# Antibody Fv variants against a core-binding (CB) domain-containing protein

The target is a core-binding (CB) domain-containing protein, represented by this sequence: METKKEKMSWQELLIVYLEFKQLRKQTIYNYQRYIEAFTRFFNRDFTDINSINHKTVSNFRGHILEVRQCKNVTWNSYCRHFKALMGFGIEHGLVIQKKIHLIRC

The starting Fv, numbered sequentially along each chain, is: VH: EVQLVESGGGLVQPGRSLRLSCTASGFTLDNKYMSWVRQAPGKGLEWVAEILKLGTFTHTEYAESVKGRFTISRDDSKSIVYLQMNSLRTEDTALYYCTRVEFFPPPGSGIYYAGMDVWGKGTTVTVSS VL: DIQMTQSPSSVSASVGDRVTITCRASQSISEYLNWYQQKPGKAPKLLIYAADTLQSGVPSRFSGSGSGTDFTLTISSLQPEDFASYFCQQSDDDRPTFGGGTKVEME

Predicted starting complex, target first:
Amino acid sequence: METKKEKMSWQELLIVYLEFKQLRKQTIYNYQRYIEAFTRFFNRDFTDINSINHKTVSNFRGHILEVRQCKNVTWNSYCRHFKALMGFGIEHGLVIQKKIHLIRC
Amino acid sequence: EVQLVESGGGLVQPGRSLRLSCTASGFTLDNKYMSWVRQAPGKGLEWVAEILKLGTFTHTEYAESVKGRFTISRDDSKSIVYLQMNSLRTEDTALYYCTRVEFFPPPGSGIYYAGMDVWGKGTTVTVSS
Amino acid sequence: DIQMTQSPSSVSASVGDRVTITCRASQSISEYLNWYQQKPGKAPKLLIYAADTLQSGVPSRFSGSGSGTDFTLTISSLQPEDFASYFCQQSDDDRPTFGGGTKVEME
Repeated sequence: METKKEKMSWQELLIVYLEFKQLRKQTIYNYQRYIEAFTRFFNRDFTDINSINHKTVSNFRGHILEVRQCKNVTWNSYCRHFKALMGFGIEHGLVIQKKIHLIRC
Repeated sequence: EVQLVESGGGLVQPGRSLRLSCTASGFTLDNKYMSWVRQAPGKGLEWVAEILKLGTFTHTEYAESVKGRFTISRDDSKSIVYLQMNSLRTEDTALYYCTRVEFFPPPGSGIYYAGMDVWGKGTTVTVSS
Repeated sequence: DIQMTQSPSSVSASVGDRVTITCRASQSISEYLNWYQQKPGKAPKLLIYAADTLQSGVPSRFSGSGSGTDFTLTISSLQPEDFASYFCQQSDDDRPTFGGGTKVEME
């Protein structure tokens, strides 16, 4: 039986994740800020986490490092948070598994 | 100007209830952690409770000394944070501060650290026979 | 809960003195440590966050150091406006706790 792809926003995935995990307040705040930065950057991709691809990830990395001139440790923090959230989503059948390979630290 | 104003304090007998209010102005409560901190006369600071609301997600935490008796809540449309204090005891006598928990990055960092950056002037609760 | 032990409880000092206040956590809190200043009759004010980073508008005579369990607030040359109580506070877990405070008073 085929499972149809469901639309899920980053915000929706975060809310589900927060209900499953006991996170420190700083970590919750980091998730909120990183998702906001990602969704504002892509404007048109806010509502569907499964529309992520290599191009979108590469462009966002360039934005963080080159336009905002953040340090590599900052990108690594973004990367770890998004990978954790994606991994949770894949584990619970909310995200297509192949997407996690697009997030490179 | 960013401000927090507490109200609702007073003199009450042990076992009674009070509800404190904290009115925020100059910022929106959306996605902010809000907190209550108390200071007994001549004593240090004691964190009491904390609330975050993110969409439908609500996170609250309480000091062990008030858990089960106090309830923190908020009405973001009115920019008010509440502290419902039930079964009050003499040891709850204190000046109660409302605080905003803000997050700061050290220079050049994308990692944020929590700190209570805005405090009200407090409202006094006295629990005495 | 994480216990924060602050010392000394009070110190008498003169303008121009170097003042050092210590704070010890009952378990490692990495760098999740804040310092607050409270003048008599006033609400606390955030001075330092992340153990060593000064809040905007805080004079450079204030400095913080430490990581893990042992932390220090230093005032390099005490000024008249620095006579106040100082509190450390851990922000490592969901139940922040304060140290007992240090009162810095005029000799």

Every structure and binding outcome described here comes from prediction, and none has been measured.

## VH E50→L and VH G110→P

The mutant combining VH E50→L with VH G110→P is predicted to be harmful. In the starting design, VH E50 in CDR-H2 forms a salt bridge with target K25, while the backbone of VH G110 in CDR-H3 hydrogen-bonds to target Y34 and T74. Leucine removes the charge, and proline restricts the backbone and lacks an amide hydrogen. Either could matter, but the mutant cannot be placed reliably on the target. The starting design remains the running best.

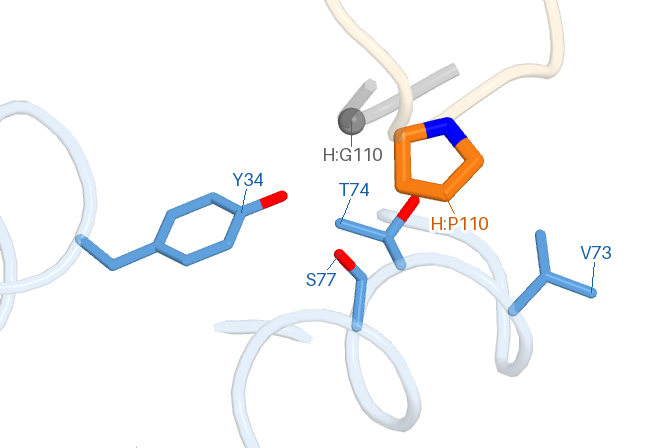
VH G110→P, overlaid on the earlier pose, with the old residue in gray, the new one in orange and target Y34, V73, T74 and S77 in blue. The close-ups each come from a single predicted structure, whose polar contacts are dashed; the text follows the consensus of the predictions, so the two can differ.

## VH F57→I, VH A114→T and VL D94→Q

Predicted affinity decreases with VH F57→I, VH A114→T and VL D94→Q. Beforehand, VH F57 lies against target L18 and E19, VH A114 grazes target Q26, and VL D94 hydrogen-bonds to the backbone of target K25. The mutant's binding mode is uncertain, so the loss of a flat ring or of a short acidic side chain is only a possible cause. None of the edits is kept.

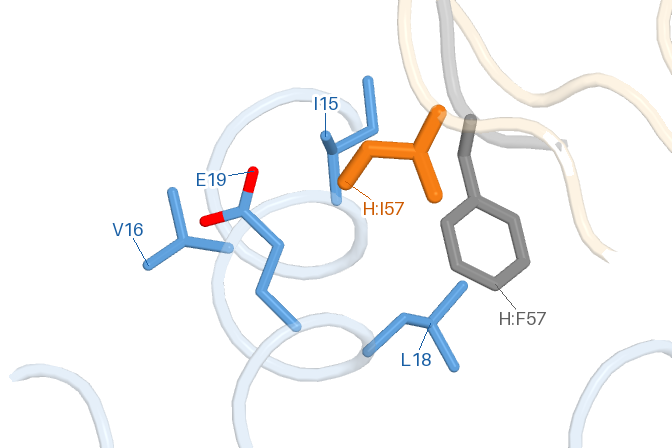
VH F57→I beside target I15, V16, L18 and E19.

## VH Y33→K and VL S91→N

Together, VH Y33→K and VL S91→N give a predicted loss. The ring of VH Y33 in CDR-H1 rests on target K25, and the backbone of VL S91 in CDR-L3 hydrogen-bonds to target Q26. Replacing the ring with lysine would put like charges side by side, although no dependable complex emerges to show this, and the asparagine may also contribute. Both edits are dropped.

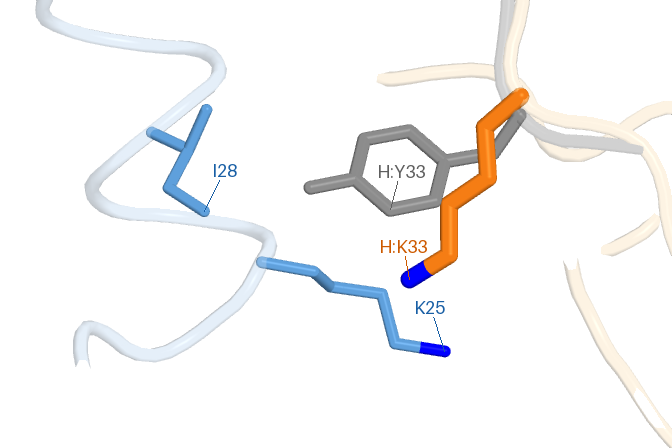
VH Y33→K, superimposed on the earlier pose, with target K25 and I28.

## VH E50→R

On its own, VH E50→R is predicted to be deleterious. The glutamate that pairs with target K25 becomes a longer, positively charged residue, and the model no longer settles on a clear arrangement. As with leucine here, the likely cost is the salt bridge, now perhaps compounded by repulsion. The running best keeps its glutamate.

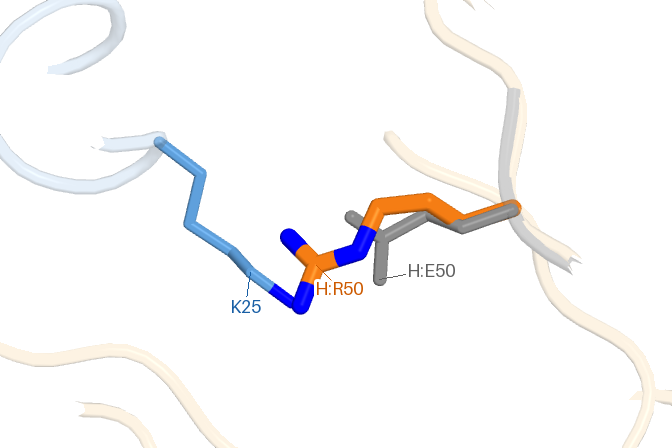
VH E50→R, laid onto the earlier pose, with target K25.

## VL Y32→R

Predicted affinity increases with VL Y32→R. The tyrosine in CDR-L1 lies against target Q26, whereas the arginine holds no consistent contact, so local interactions do not explain the result. The interface does shift elsewhere: VH L54 reaches target L14, VH H59 meets target I28, and the backbone of VH Y112 hydrogen-bonds to target Q26, while VL D92 loses its salt bridge to target R24. The benefit may therefore come from a different seating of the Fv. This mutant becomes the running best.

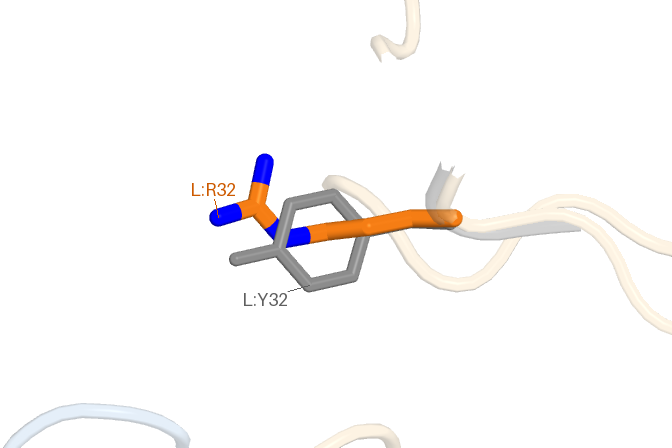
VL Y32→R, with the old binder laid onto the new pose and no target residue near enough to draw.

## VH H59→I

VH H59→I brings a large predicted loss. In the running best, this CDR-H2 histidine sits against I28 on a target helix. Isoleucine might seem a natural partner for another isoleucine, yet the mutant has no trustworthy placement. The site may depend on the flat shape or polarity of the imidazole more than on hydrophobicity. Histidine is retained.

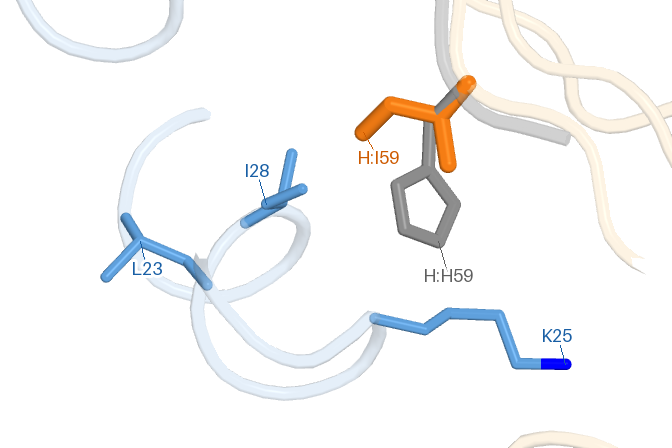
VH H59→I near target L23, K25 and I28.

## VH E50→Y

With VH E50→Y, predicted affinity is much lower. Tyrosine could in principle lie along target K25, but it is bulkier than glutamate and cannot replace the salt bridge, and the complex is left poorly defined. Aliphatic, basic and aromatic replacements have all appeared in poorer mutants, which suggests a need for negative charge here. The edit is discarded.

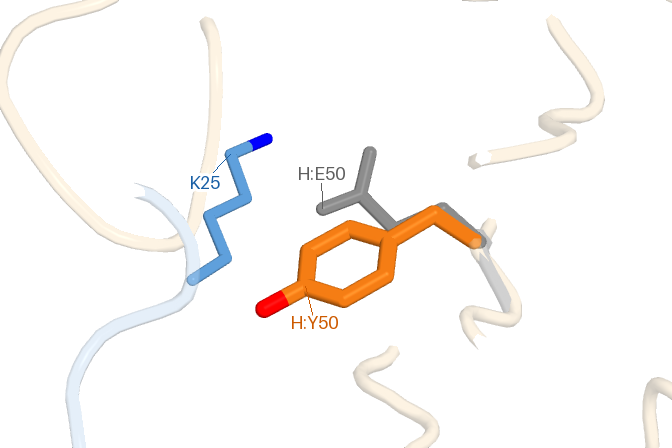
VH E50→Y, overlaid on the earlier pose, next to target K25.

## VH S109→K and VL D94→S

The pair VH S109→K and VL D94→S is predicted to be harmful. VH S109 only brushes target T74, and the lysine finds no lasting partner, while neighboring VH G110 loses its backbone hydrogen bond to that threonine. VL D94 both lies against target K25 and hydrogen-bonds to its backbone, whereas serine keeps only marginal contact. A looser hold on K25 is a plausible cause, although the edits are not separated. Neither is carried forward.

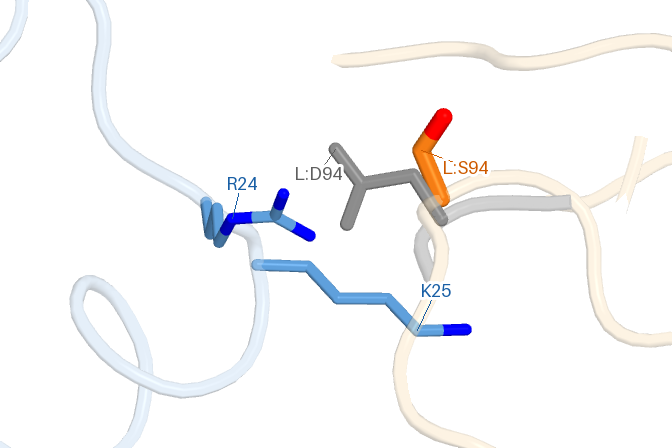
VL D94→S with target R24 and K25.

## VH Y33→W, VH F57→Y and VH F103→W

The mutant carrying VH Y33→W, VH F57→Y and VH F103→W is predicted to be beneficial. Where VH Y33 covers only target K25, tryptophan also spans I28 and Y29 and hydrogen-bonds to Q32. In CDR-H3, VH W103 adds target K25 to the phenylalanine's contacts with Q26 and Y29. VH Y57 keeps target L18 but gives up E19 and I28.

Elsewhere, VH L52 gains contact with target Q32, VH L54 leaves target L14, and VH G110 loses its backbone bonds to target Y34 and T74. The broad indole rings plausibly outweigh these losses by covering more of the helix face, but no single edit can be credited. All three enter the running best.

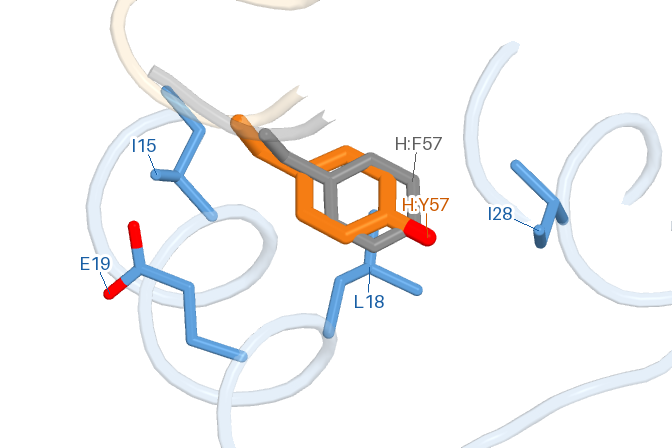
VH F57→Y among target I15, L18, E19 and I28.

## VH L52→N

Predicted affinity is lower after VH L52→N. The CDR-H2 leucine rests against target Q32, and asparagine hydrogen-bonds to it instead. Meanwhile, the backbone of VH N31 loses its own bond to Q32, and VH Y57 regains target E19. One hydrogen bond thus seems merely to replace another, at the cost of nonpolar packing. Leucine stays.

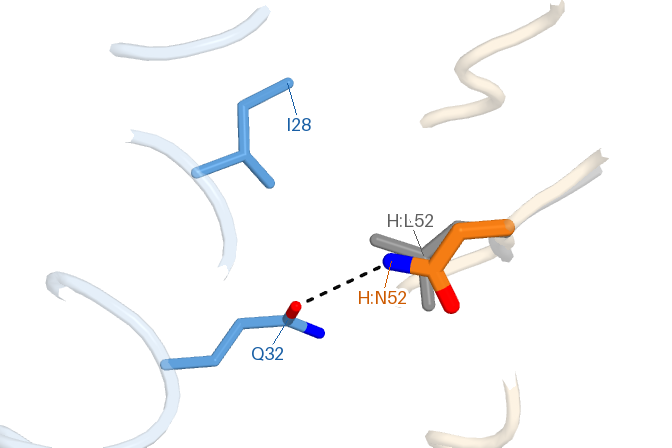
VH L52→N beside target I28 and Q32.

## VH L54→F, VH H59→A and VH Y112→A

Combining VH L54→F, VH H59→A and VH Y112→A is predicted to be deleterious. VH F54 keeps the leucine's contact with target Q32 and extends across Q11, L14, I15 and L18. However, VH A59 no longer holds target I28, and VH A112 retains target Y29 but not R33. VH N31 and VH W33 also lose their hydrogen bonds to target Q32, although VH Y57 picks up target E19 and the VH G110 backbone bonds to target Y34.

The added contacts apparently fail to repay the removal of two rings, or the phenylalanine itself may disturb the bonding around Q32. The running best is unchanged.

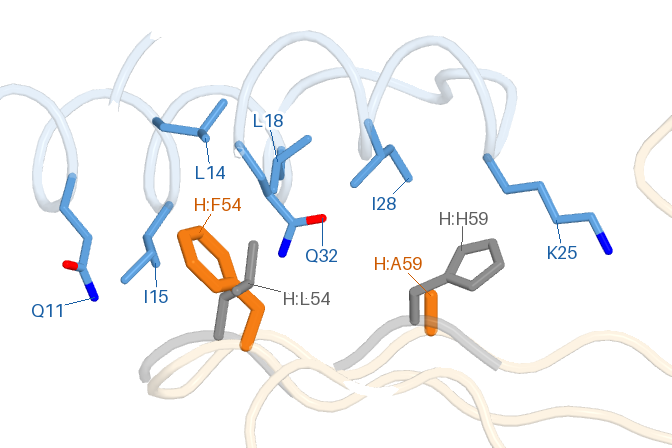
VH L54→F and VH H59→A with target Q11, L14, I15, L18, K25, I28 and Q32.

## VH L52→N, VH W103→F and VL R32→Y

Predicted affinity decreases sharply with VH L52→N, VH W103→F and VL R32→Y. In the running best, VH L52 contacts target Q32, VH W103 covers target K25, Q26 and Y29, and VL R32 lightly touches target Q26. The mutant yields no reliable geometry. Because VH L52→N alone costs less, restoring the two starting residues probably adds to the damage, in unknown shares. These edits are set aside.

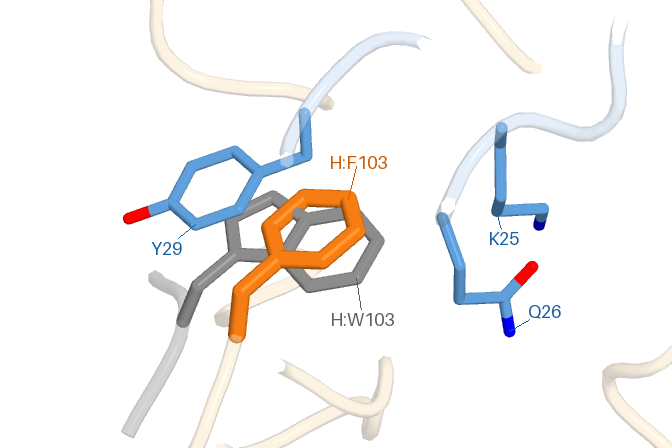
VH W103→F with target K25, Q26 and Y29.

## VH Y57→V, VH Y112→N and VL P96→Q

VH Y57→V, VH Y112→N and VL P96→Q are together predicted to be very harmful. VH Y57 lies on target L18, VH Y112 lies on target Y29 and R33, and VL P96 sits at the fringe of target K25. The edits remove two aromatic surfaces and a proline that may shape CDR-L3. With the mutant's position unresolved, any of these could be responsible, and none is adopted.

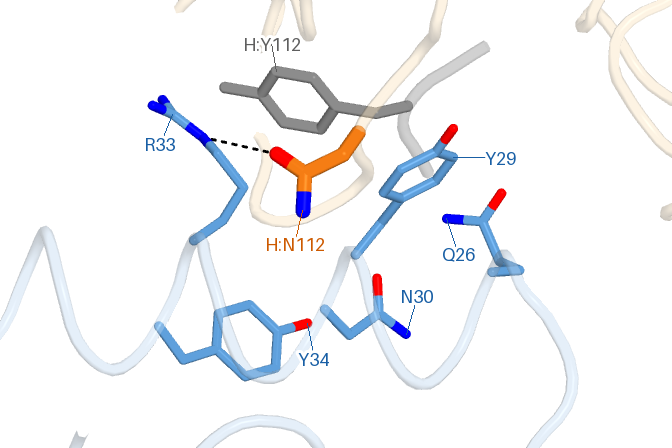
VH Y112→N near target Q26, Y29, N30, R33 and Y34.

## VH W33→D, VH G55→I and VH T56→N

A large predicted loss follows VH W33→D, VH G55→I and VH T56→N. Aspartate is too small and polar to reproduce the tryptophan's coverage of target K25, I28 and Y29. In CDR-H2, VH G55 skims target I15 and may leave little room for isoleucine, while VH T56 supplies a hydrogen bond to target E19. These concerns are inferred from the running best, since the mutant cannot be positioned with confidence. The edits are rejected.

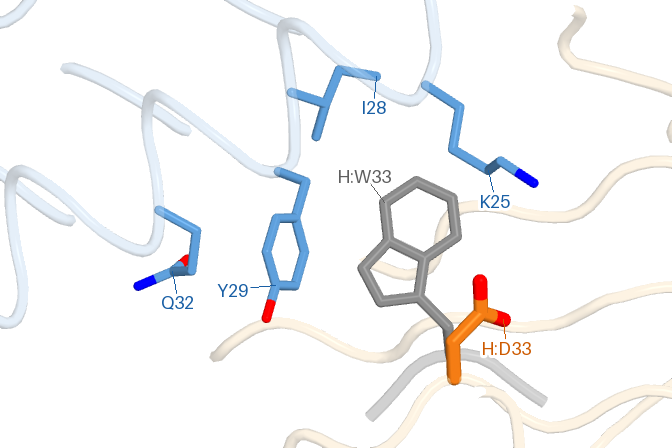
VH W33→D with target K25, I28, Y29 and Q32.

## VH W33→L and VH T56→N

The mutant with VH W33→L and VH T56→N is predicted to be strongly deleterious. Leucine keeps only target Y29, giving up K25, I28 and the hydrogen bond to Q32. VH N56 sits loosely by target I15 and E19, without the threonine's hydrogen bond. The disruption spreads, as VH N31 and VH L52 release target Q32 and VH H59 releases target I28. The indole may help to seat its neighbors, although the threonine edit could share the blame. The running best stands.

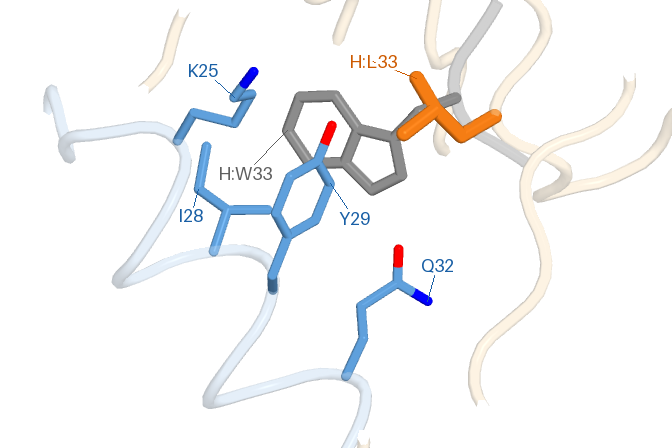
VH W33→L beside target K25, I28, Y29 and Q32.

## VH G110→D and VL D93→R

With VH G110→D and VL D93→R, predicted affinity is much higher. VH G110 makes only glancing contact with target R33 and T74, whereas aspartate fits against C70 and T74 and hydrogen-bonds to both T74 and the backbone of K71. A carboxylate suits such a junction of loop and helix, where backbone amides and a hydroxyl can donate bonds.

VL R93, like the aspartate it replaces, scarcely reaches target R24 and K25. Elsewhere, VL R32 gains a hydrogen bond to target Q26, VH Y57 recovers target E19, and VH L52 loses target Q32. The contacts point toward VH D110, but its effect is not isolated. Both edits are kept.

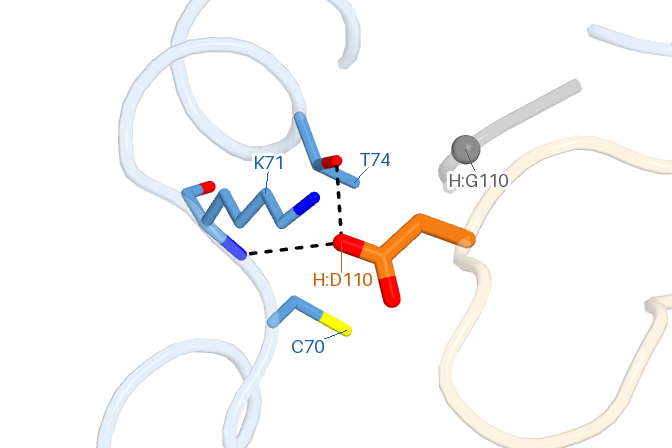
VH G110→D with target C70, K71 and T74.

## What the target wants from a binder

The best design overall carries VH Y33→W, F57→Y, F103→W and G110→D, with VL Y32→R and D93→R. Its interface is confidently modelled, and its predicted affinity is far higher than that of the starting design.

Its sequence is: VH: EVQLVESGGGLVQPGRSLRLSCTASGFTLDNKWMSWVRQAPGKGLEWVAEILKLGTYTHTEYAESVKGRFTISRDDSKSIVYLQMNSLRTEDTALYYCTRVEWFPPPGSDIYYAGMDVWGKGTTVTVSS VL: DIQMTQSPSSVSASVGDRVTITCRASQSISERLNWYQQKPGKAPKLLIYAADTLQSGVPSRFSGSGSGTDFTLTISSLQPEDFASYFCQQSDRDRPTFGGGTKVEME

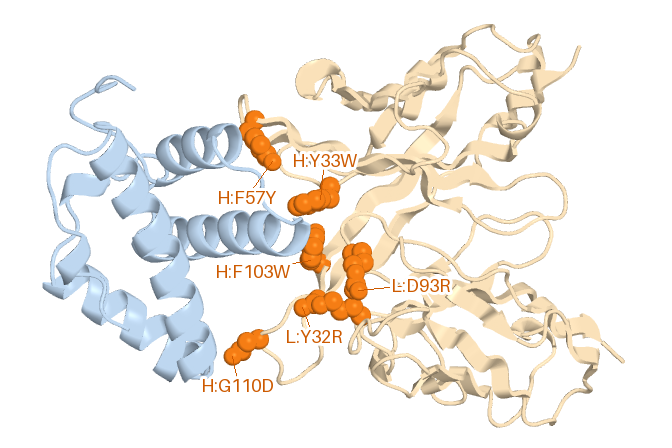
The whole final complex, with the target in pale blue, the binder in pale orange and side chains that differ from the start as orange spheres.

The predictions favor broad rings over the target helix from K25 to R33: tryptophans at VH 33 and 103, histidine at VH 59 and tyrosine at VH 112. They also favor acidic partners for target K25, with VH E50 pairing with its charge and VL D94 bonding to its backbone.

Around this core, the preferred design has an aromatic residue at VH 57 against target L18 and E19, threonine at VH 56 bonding to target E19, and aspartate at VH 110 reaching target K71 and T74. Arginine is favored over tyrosine at VL 32, and leucine over asparagine at VH 52.

The predictions argue most directly against replacing VH E50 with a basic or aromatic residue, or VH H59 with isoleucine. Combined edits also caution against small or charged residues at VH 33, proline at VH 110, neutral residues at VL 94 and loss of the rings at VH 57 and 112. An added contact is not expected to help if it costs the packing and hydrogen bonds already in place.